The target is a DUF302 domain-containing protein from Gammaproteobacteria, possibly a single domain of it. Its binding site centres on the face of a helix and the strand beside it.

Target sequence: MYCVMTTEKTFEQACEALSITVTSIPFGVLHIHDLGATLRSKGFDFAEECRVFEVCGPGDASRVLAADMRLNMALPCRISVFTEQGQVKIGMIEPVYLLSCLTDDAAIQTVAAEVQAKLTRAIEQAAQ

The starting binder, a nanobody: QVQLQESGGGLVQPGGSLRLSCAASGSTSSIYAIGWYRQVPGKERELVATIFKSGYTHFADSARGRFTISRGNAKNTVYLQMNNLKPEDTAVYYCWSSKDETFLDQTWGQGTQVTVSS

This is the structural model for those sequences.
């Protein structure tokens, strides 16, 4: 269900590492949400760091949307860098798990597995 | 806007060293990542090394252990020190930069030729 790895890198270095490893597989980083900073700016007492990377492999996205356009609502993939219990972590909800909740289409499940393999490698490399 | 100018390319014997320079000008405070790609004619550009705003450095497998990347004291110049050069390192080397983590808006230099030959 979750793919989460702990890193010895600082939070900012983990974000930098993720950005380059995602683009090297290659995927695009479409947008980054700094949820931690946003919550603090709104006055909430939120001590942790949390950045959410929206990532996309355009060829993989094209294959999914050609088969079922409604799946746009589950895209793009998201990888988070966050802190908890004094550790820096990098993780995602597994694409195979997420899309299996939405469809039984074998072609889409095949794309989800390919994407999961690529993103898992990017997370592993960023965490090293 | 950021402008990038490479220098330091040339002809070198196998096992030799070269130091490439990339001078950045313009809106250099906006640089999130800066580094080097290389290209052999007929092939796609490939990443060599990157240095980030935090000082974190990343190297392609082909460069790791032989190349280092650093900033000059003024932080507007980035150096690629290439040691133990091999004929397969022969390429045009391009400096590049990005203003953010998305790498969608990249700036490229003109390129400098590195030739490793007896």
């Amino acid at each position: 269900m979750y793919c989460v790895m702990t890193t010895e890198k600082t939070f900012e270095q983990a974000c930098e590492a993720l950005s380059i490893t995602v683009t090297s597989i290659p995927f695009g980083v479409l947008h980054i949400h700094d949820l931690g900073a946003t919550l603090r700016s709104k006055g909430f007492d939120f001590a942790e760091e949390c950045r959410v990377f929206e990532v996309c492999g355009p060829g993989d996205a094209s294959r999914v949307l050609a088969a079922d356009m409604r799946l746009n609502m589950a895209l793009p993939c998201r990888i988070s860098v966050f802190t908890e219990q004094g550790q820096v972590k990098i993780g995602m909800i597994e694409p195979v798990y997420l899309l299996s909740c939405l469809t039984d289409d074998a072609a889409i499940q095949t794309v989800a597995a390919e994407v999961q393999a690529k993103l898992t490698r990017a997370i592993e490399q960023a965490a090293q | 806007q950021v402008q990038l100018q490479e220098s330091g390319g040339g002809l070198v014997q196998p096992g030799g060293s070269l130091r490439l320079s990339c001078a950045a000008s313009g809106s250099t405070s906006s640089i999130y990542a800066i580094g080097w790609y290389r290209q052999v004619p007929g092939k796609e550009r490939e990443l060599v090394a990157t240095i980030f705003k935090s000082g974190y450095t990343h190297f392609a497998d082909s460069a790791r252990g032989r190349f280092t990347i650093s900033r000059g004291n003024a932080k507007n110049t980035v150096y690629l020190q290439m040691n133990n050069l091999k004929p397969e390192d022969t390429a045009v080397y391009y400096c590049w930069s990005s203003k953010d983590e998305t790498f969608l808006d990249q700036t490229w230099g003109q390129g400098t030729q590195v030739t490793v030959s007896s």

Residues are numbered sequentially along each chain, not by an antibody scheme. All structures and outcomes here are computed, and none is a laboratory measurement. Each trial makes one mutation in the working design, the best so far, and is compared with it.

Q: The binder's His58, in CDR2, rests against the target's Ile20. Might mutating histidine 58 to phenylalanine be expected to weaken binding?

A: No, it should bind better. Phe58 keeps Ile20 and also reaches the target's Ala17, Thr21 and Gln125. A larger, nonpolar ring probably suits this partly hydrophobic patch. The mutation enters the working design.

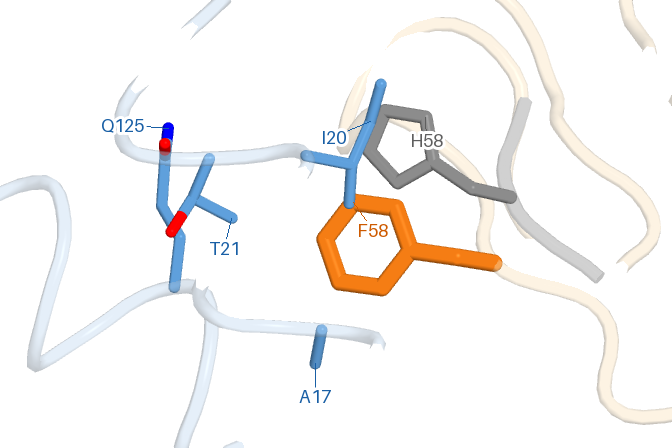
Histidine 58 to phenylalanine near Ala17, Ile20, Thr21 and Gln125, with the old side chain gray, the new one orange and target residues blue. Only one of the repeated predictions is pictured each time, with dashes for its possible hydrogen bonds; a bond that most other predictions lack is treated as absent in the text.

Q: In CDR3, Phe103 lies against the target's Ser19, Ile20 and Thr23. How would you characterise the effect of phenylalanine 103 to asparagine?

A: Favourable: predicted binding improves. Asn103 hydrogen-bonds to Thr23 and the backbone of Ser19, while still packing on Thr23. The amide seems to satisfy polar groups that the ring could only cover. This mutation is carried forward too.

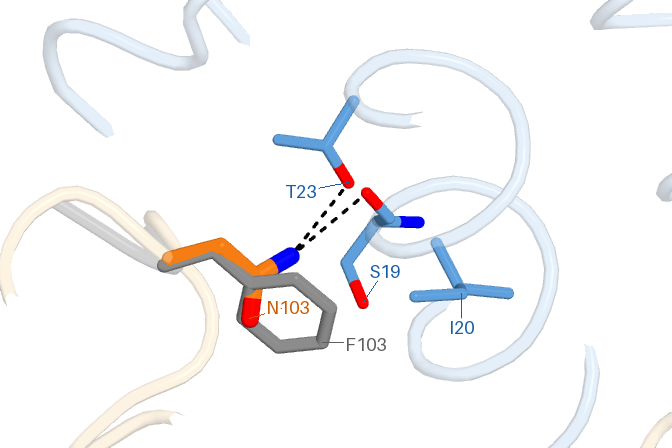
Phenylalanine 103 to asparagine, beside the target's Ser19, Ile20 and Thr23.

Q: Phe52, in CDR2, packs against the target's Glu16 and Ile20. Up, down or flat: where does phenylalanine 52 to tyrosine send predicted binding?

A: Far down. The variant has no reliable modelled placement on the target, so its contacts cannot be read. Perhaps the added hydroxyl finds neither room nor a partner. Phe52 stays.

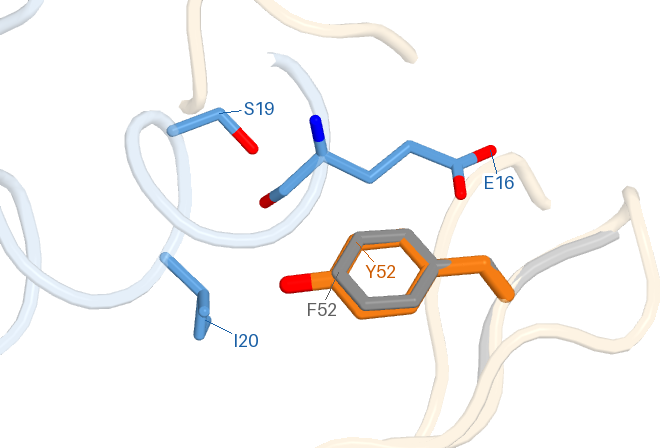
Phenylalanine 52 to tyrosine, overlaid on the earlier pose near the target's Glu16, Ser19 and Ile20.

Q: Could phenylalanine 52 to leucine, at that same contact with Glu16 and Ile20, boost binding?

A: No, it is predicted to reduce binding greatly, and again no trustworthy pose emerges. Leucine is hydrophobic but smaller and not flat, which suggests that shape matters here.

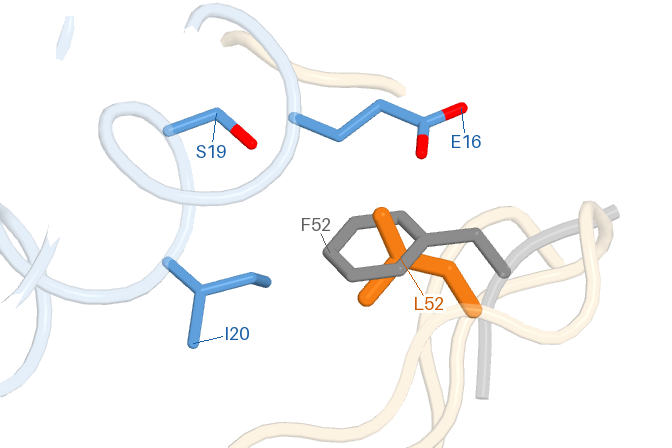
Phenylalanine 52 to leucine, with the target's Glu16, Ser19 and Ile20.

Q: The binder's Asn103 hydrogen-bonds to Thr23 and the Ser19 backbone. Can you tell whether asparagine 103 to glutamine improves affinity?

A: Predicted affinity drops. Gln103 keeps those bonds and adds one to the Ser19 side chain, but the binder's Tyr37 loses its packing on the target's Ser24. The longer side chain may nudge the binder out of position. Asn103 is retained.

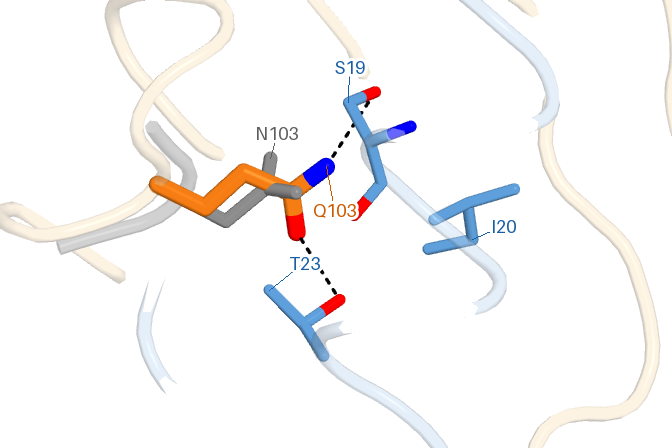
Asparagine 103 to glutamine, next to the target's Ser19, Ile20 and Thr23.

Q: Tyr32, in CDR1, only grazes the target's Glu16 and Ser19. After tyrosine 32 to leucine, is this a worse binder than the working design?

A: Yes, it is predicted to be far worse, with no dependable pose. Such light contacts do not explain the loss. The ring may instead support the binder's own loops.

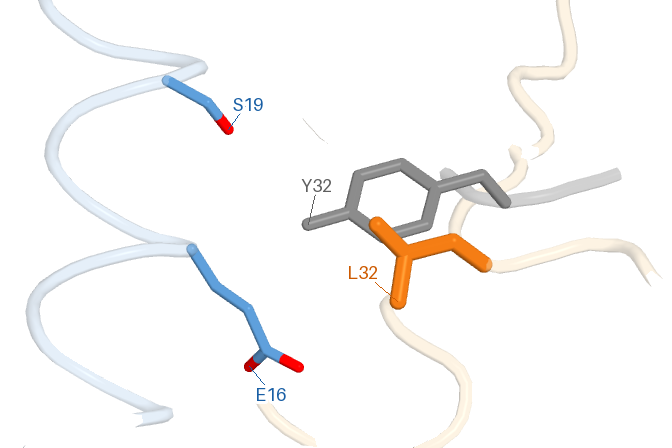
Tyrosine 32 to leucine, near the target's Glu16 and Ser19.

Q: Tyr56, in CDR2, lies across the target's Lys9, Gln13 and Glu16. Might tyrosine 56 to serine be expected to bind more poorly?

A: Yes, poorer binding is expected. Ser56 forms a hydrogen bond to Glu16 but gives up the ring's packing, apparently a poor trade. Tyr56 remains.

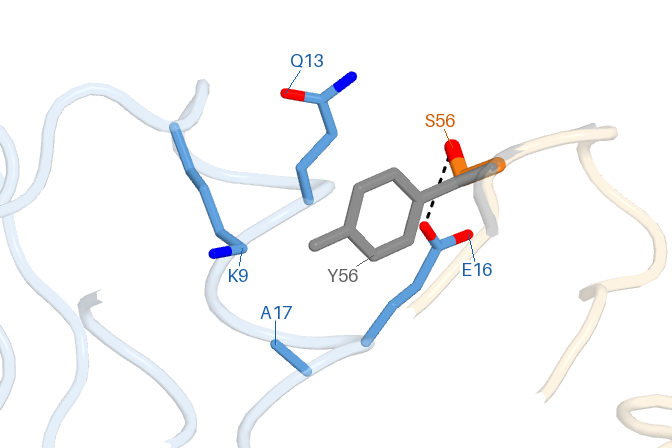
Tyrosine 56 to serine, with the target's Lys9, Gln13, Glu16 and Ala17.

Q: Return to the binder's Phe52, over Glu16 and Ile20. What is the effect of phenylalanine 52 to isoleucine?

A: Strongly unfavourable in the prediction, which cannot place the binder with confidence. Like leucine, this branched side chain probably cannot reproduce the ring's flat surface.

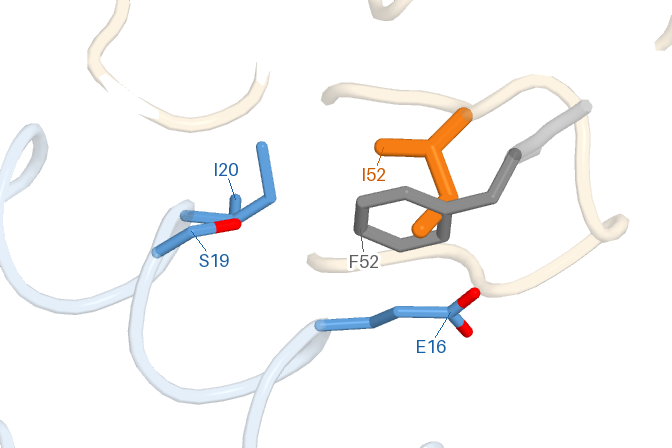
Phenylalanine 52 to isoleucine, beside the target's Glu16, Ser19 and Ile20.

Q: Glu101, in CDR3, touches the target's Ile32. Does glutamate 101 to asparagine move predicted binding up, down or not at all?

A: Down, by a wide margin. Asn101 touches Ser19 and Ile32, but the loop's contacts rearrange. The binder's Asn103 leaves the Ser19 backbone for the target's Phe27, Gly28 and Val29, while its Thr102 loses Val29. A short polar side chain may anchor this loop poorly. The mutation is dropped.

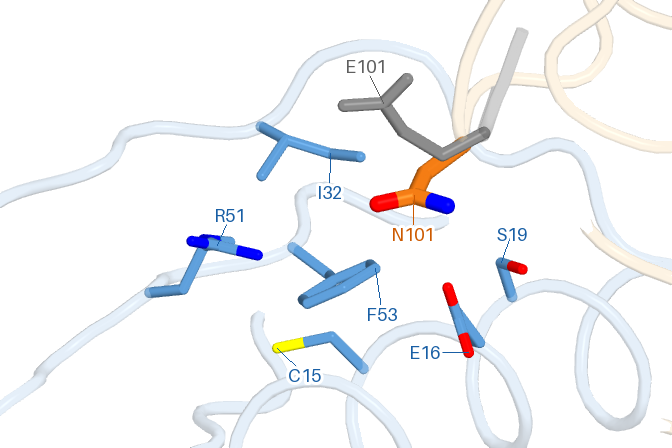
Glutamate 101 to asparagine, among the target's Cys15, Glu16, Ser19, Ile32, Arg51 and Phe53.

Q: Thr50, in CDR2, just brushes the target's Ile20. Could threonine 50 to serine strengthen binding?

A: No, predicted binding falls sharply. Ser50 makes no lasting target contact. The binder gains contacts at Glu16, but its Tyr37 and Leu47 come off Ser24 and its Phe58 off Ala17. Threonine's methyl group may help seat the binder, and Thr50 is kept.

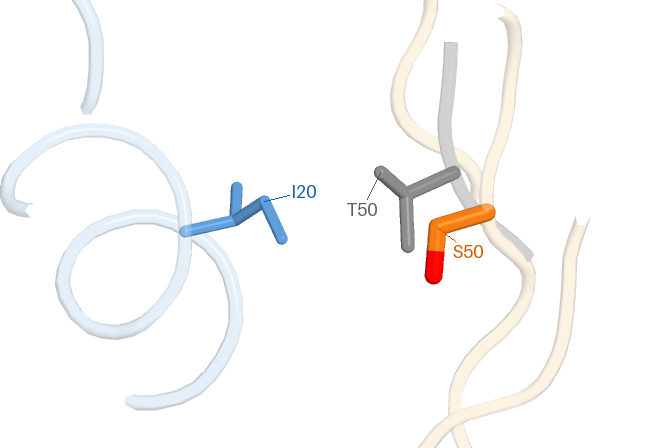
Threonine 50 to serine, near the target's Ile20.

Q: The binder's Tyr56 still covers Lys9, Gln13 and Glu16. Would you say that tyrosine 56 to leucine improves affinity?

A: No, modelled affinity drops steeply. Leu56 keeps Lys9 and Gln13 but exchanges Glu16 for Ala17. The packing on Ser24 disappears, and the binder's Glu101 comes close to the target's like-charged Glu12. Considering serine as well, this position seems to need tyrosine's breadth.

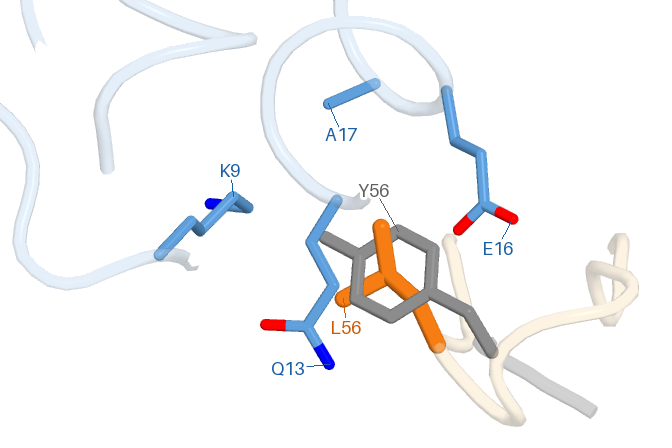
Tyrosine 56 to leucine, with the target's Lys9, Gln13, Glu16 and Ala17.

Q: With phenylalanine 52 to glutamine, an amide replaces the ring on Glu16 and Ile20. Is the result a worse binder than the working design?

A: Yes, far worse by prediction. The binder adopts a different pose, in which Gln52 packs on Ile20 and hydrogen-bonds to its backbone and to Thr23. Those bonds apparently cannot replace the fit of phenylalanine.

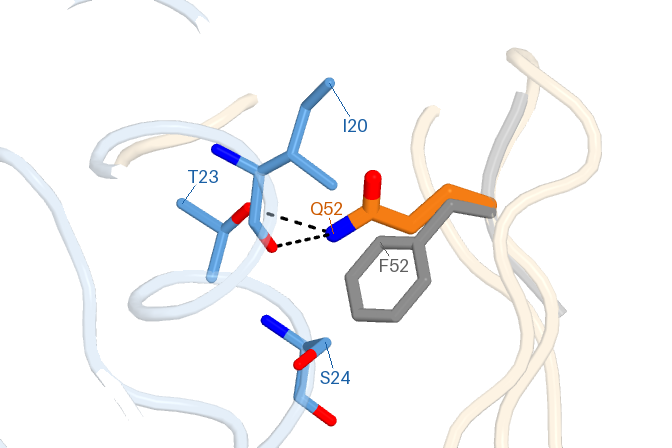
Phenylalanine 52 to glutamine, with the old binder overlaid on the variant's pose near the target's Ile20, Thr23 and Ser24.

Q: The binder's Phe58 contacts Ala17, Ile20, Thr21 and Gln125. Should we expect poorer binding from phenylalanine 58 to serine?

A: Yes, much poorer binding is expected, and no credible pose is found. Serine is probably too small to cover this patch, consistent with the earlier gain from a larger, nonpolar ring.

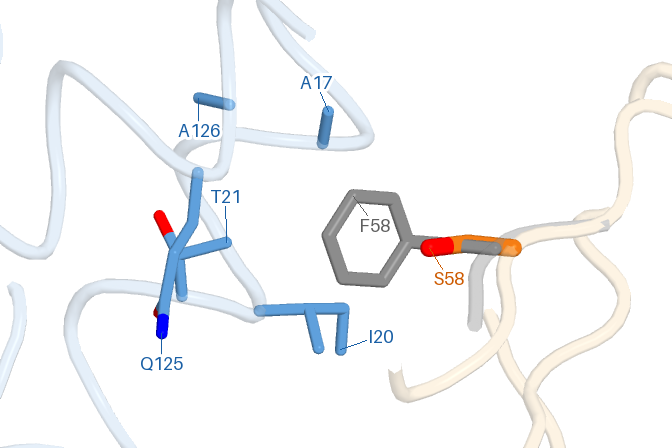
Phenylalanine 58 to serine, beside the target's Ala17, Ile20, Thr21, Gln125 and Ala126.

Q: The binder's Tyr32 sits at the edge of Glu16 and Ser19. How would you describe the effect of tyrosine 32 to glutamate?

A: Very unfavourable for predicted binding. Glu32 lies close to the target's Glu16, as does the binder's Glu101, which loses Ile32. Repulsion likely contributes, but neutral leucine also fares badly, so losing the ring may matter in itself. Tyr32 stays.

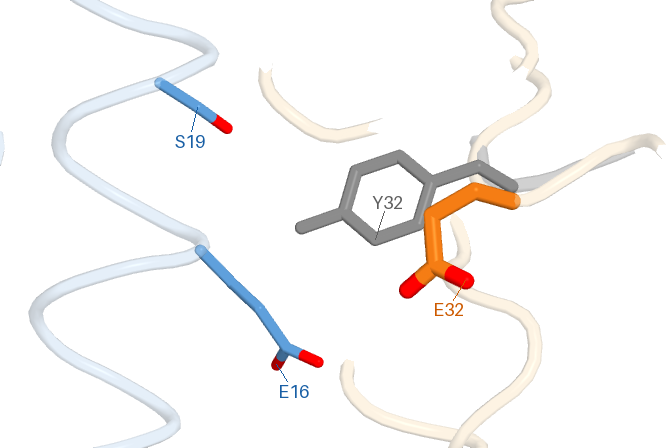
Tyrosine 32 to glutamate, near the target's Glu16 and Ser19.

Q: In the working design, Glu101 still rests on Ile32. Up, down or flat: what does glutamate 101 to leucine do to predicted binding?

A: Well down. Leu101 packs widely, on the target's Cys15, Glu16, Ser19, Ile32 and Phe53, and the binder's Tyr32 gains hydrogen bonds to Glu12 and Glu16. However, Tyr37 and Leu47 lose Ser24, and Phe58 loses Gln125. Fitting the branched side chain may tilt the binder away from that end of the site. The mutation is not kept.

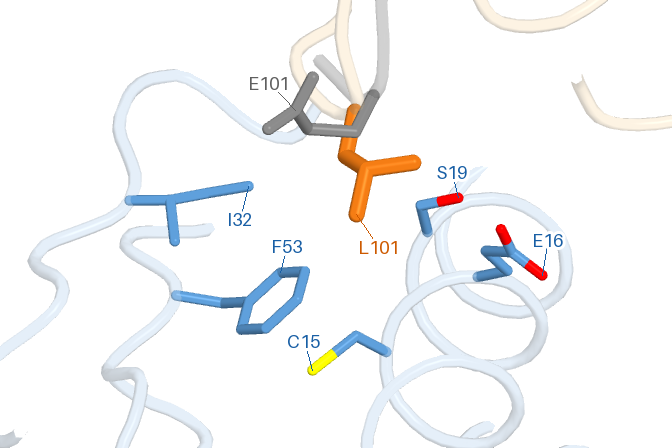
Glutamate 101 to leucine, among the target's Cys15, Glu16, Ser19, Ile32 and Phe53.

Q: Could glutamate 101 to methionine, replacing that same acid on Ile32, boost binding?

A: Yes, it is predicted to boost binding. Met101 packs on Cys15, Glu16, Ser19, Ile32 and Phe53, just as leucine does, but without the losses elsewhere. Removing the charge cannot be the whole reason, since asparagine and leucine do that too. A long, flexible, unbranched side chain probably fills this recess without displacing the binder. The mutation is kept.

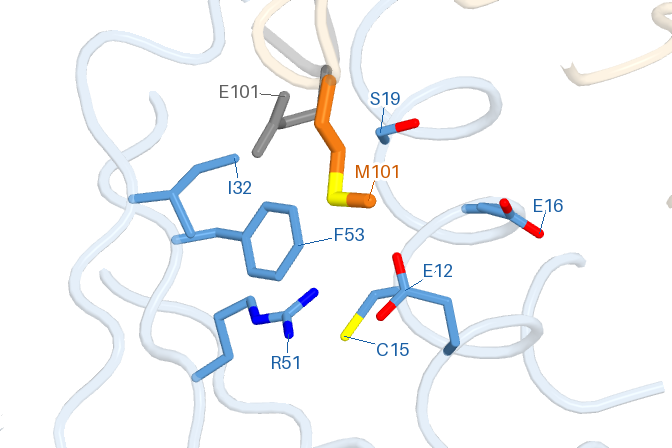
Glutamate 101 to methionine, with the target's Glu12, Cys15, Glu16, Ser19, Ile32, Arg51 and Phe53.

The best design overall combines histidine 58 to phenylalanine, phenylalanine 103 to asparagine and glutamate 101 to methionine. It is predicted to bind far better than the start, though its modelled interface is only moderately certain.

Final sequence: QVQLQESGGGLVQPGGSLRLSCAASGSTSSIYAIGWYRQVPGKERELVATIFKSGYTFFADSARGRFTISRGNAKNTVYLQMNNLKPEDTAVYYCWSSKDMTNLDQTWGQGTQVTVSS

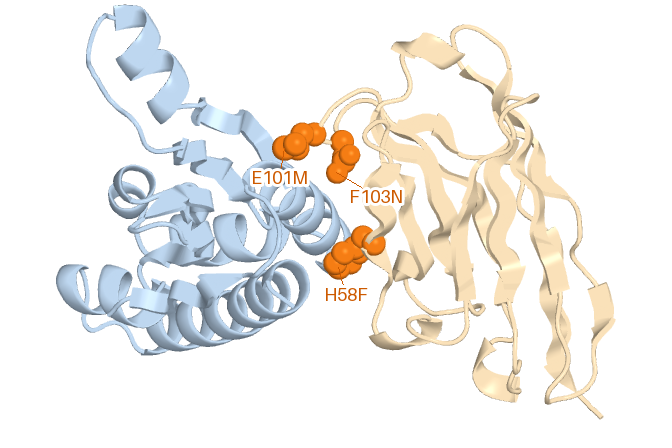
The whole final complex, with the target pale blue, the binder pale orange and the mutated side chains as orange spheres.

For this target, the predictions favor aromatic cover along the helix: the binder's Phe52 over Glu16 and Ile20, Phe58 over Ala17, Ile20, Thr21 and Gln125, and Tyr56 over Lys9, Gln13 and Glu16. In CDR3 they favor flexible, nonpolar methionine at 101, reaching Cys15, Ile32 and Phe53, and a short amide at 103, bonding to Ser19 and Thr23. Tyr32 and Thr50 appear worth preserving despite their light contacts. The modelled framework contributes too, with Tyr37 bonding to the target's Ser24 and Asp61 forming a salt bridge with its Arg121, though neither is tested by mutation.

The predictions argue against shrinking the rings, adding even a hydroxyl at 52, lengthening the amide at 103, using leucine or asparagine at 101, or placing an acid at 32 beside the target's Glu16. New contacts at one position seem to help most when the rest of the binder stays seated.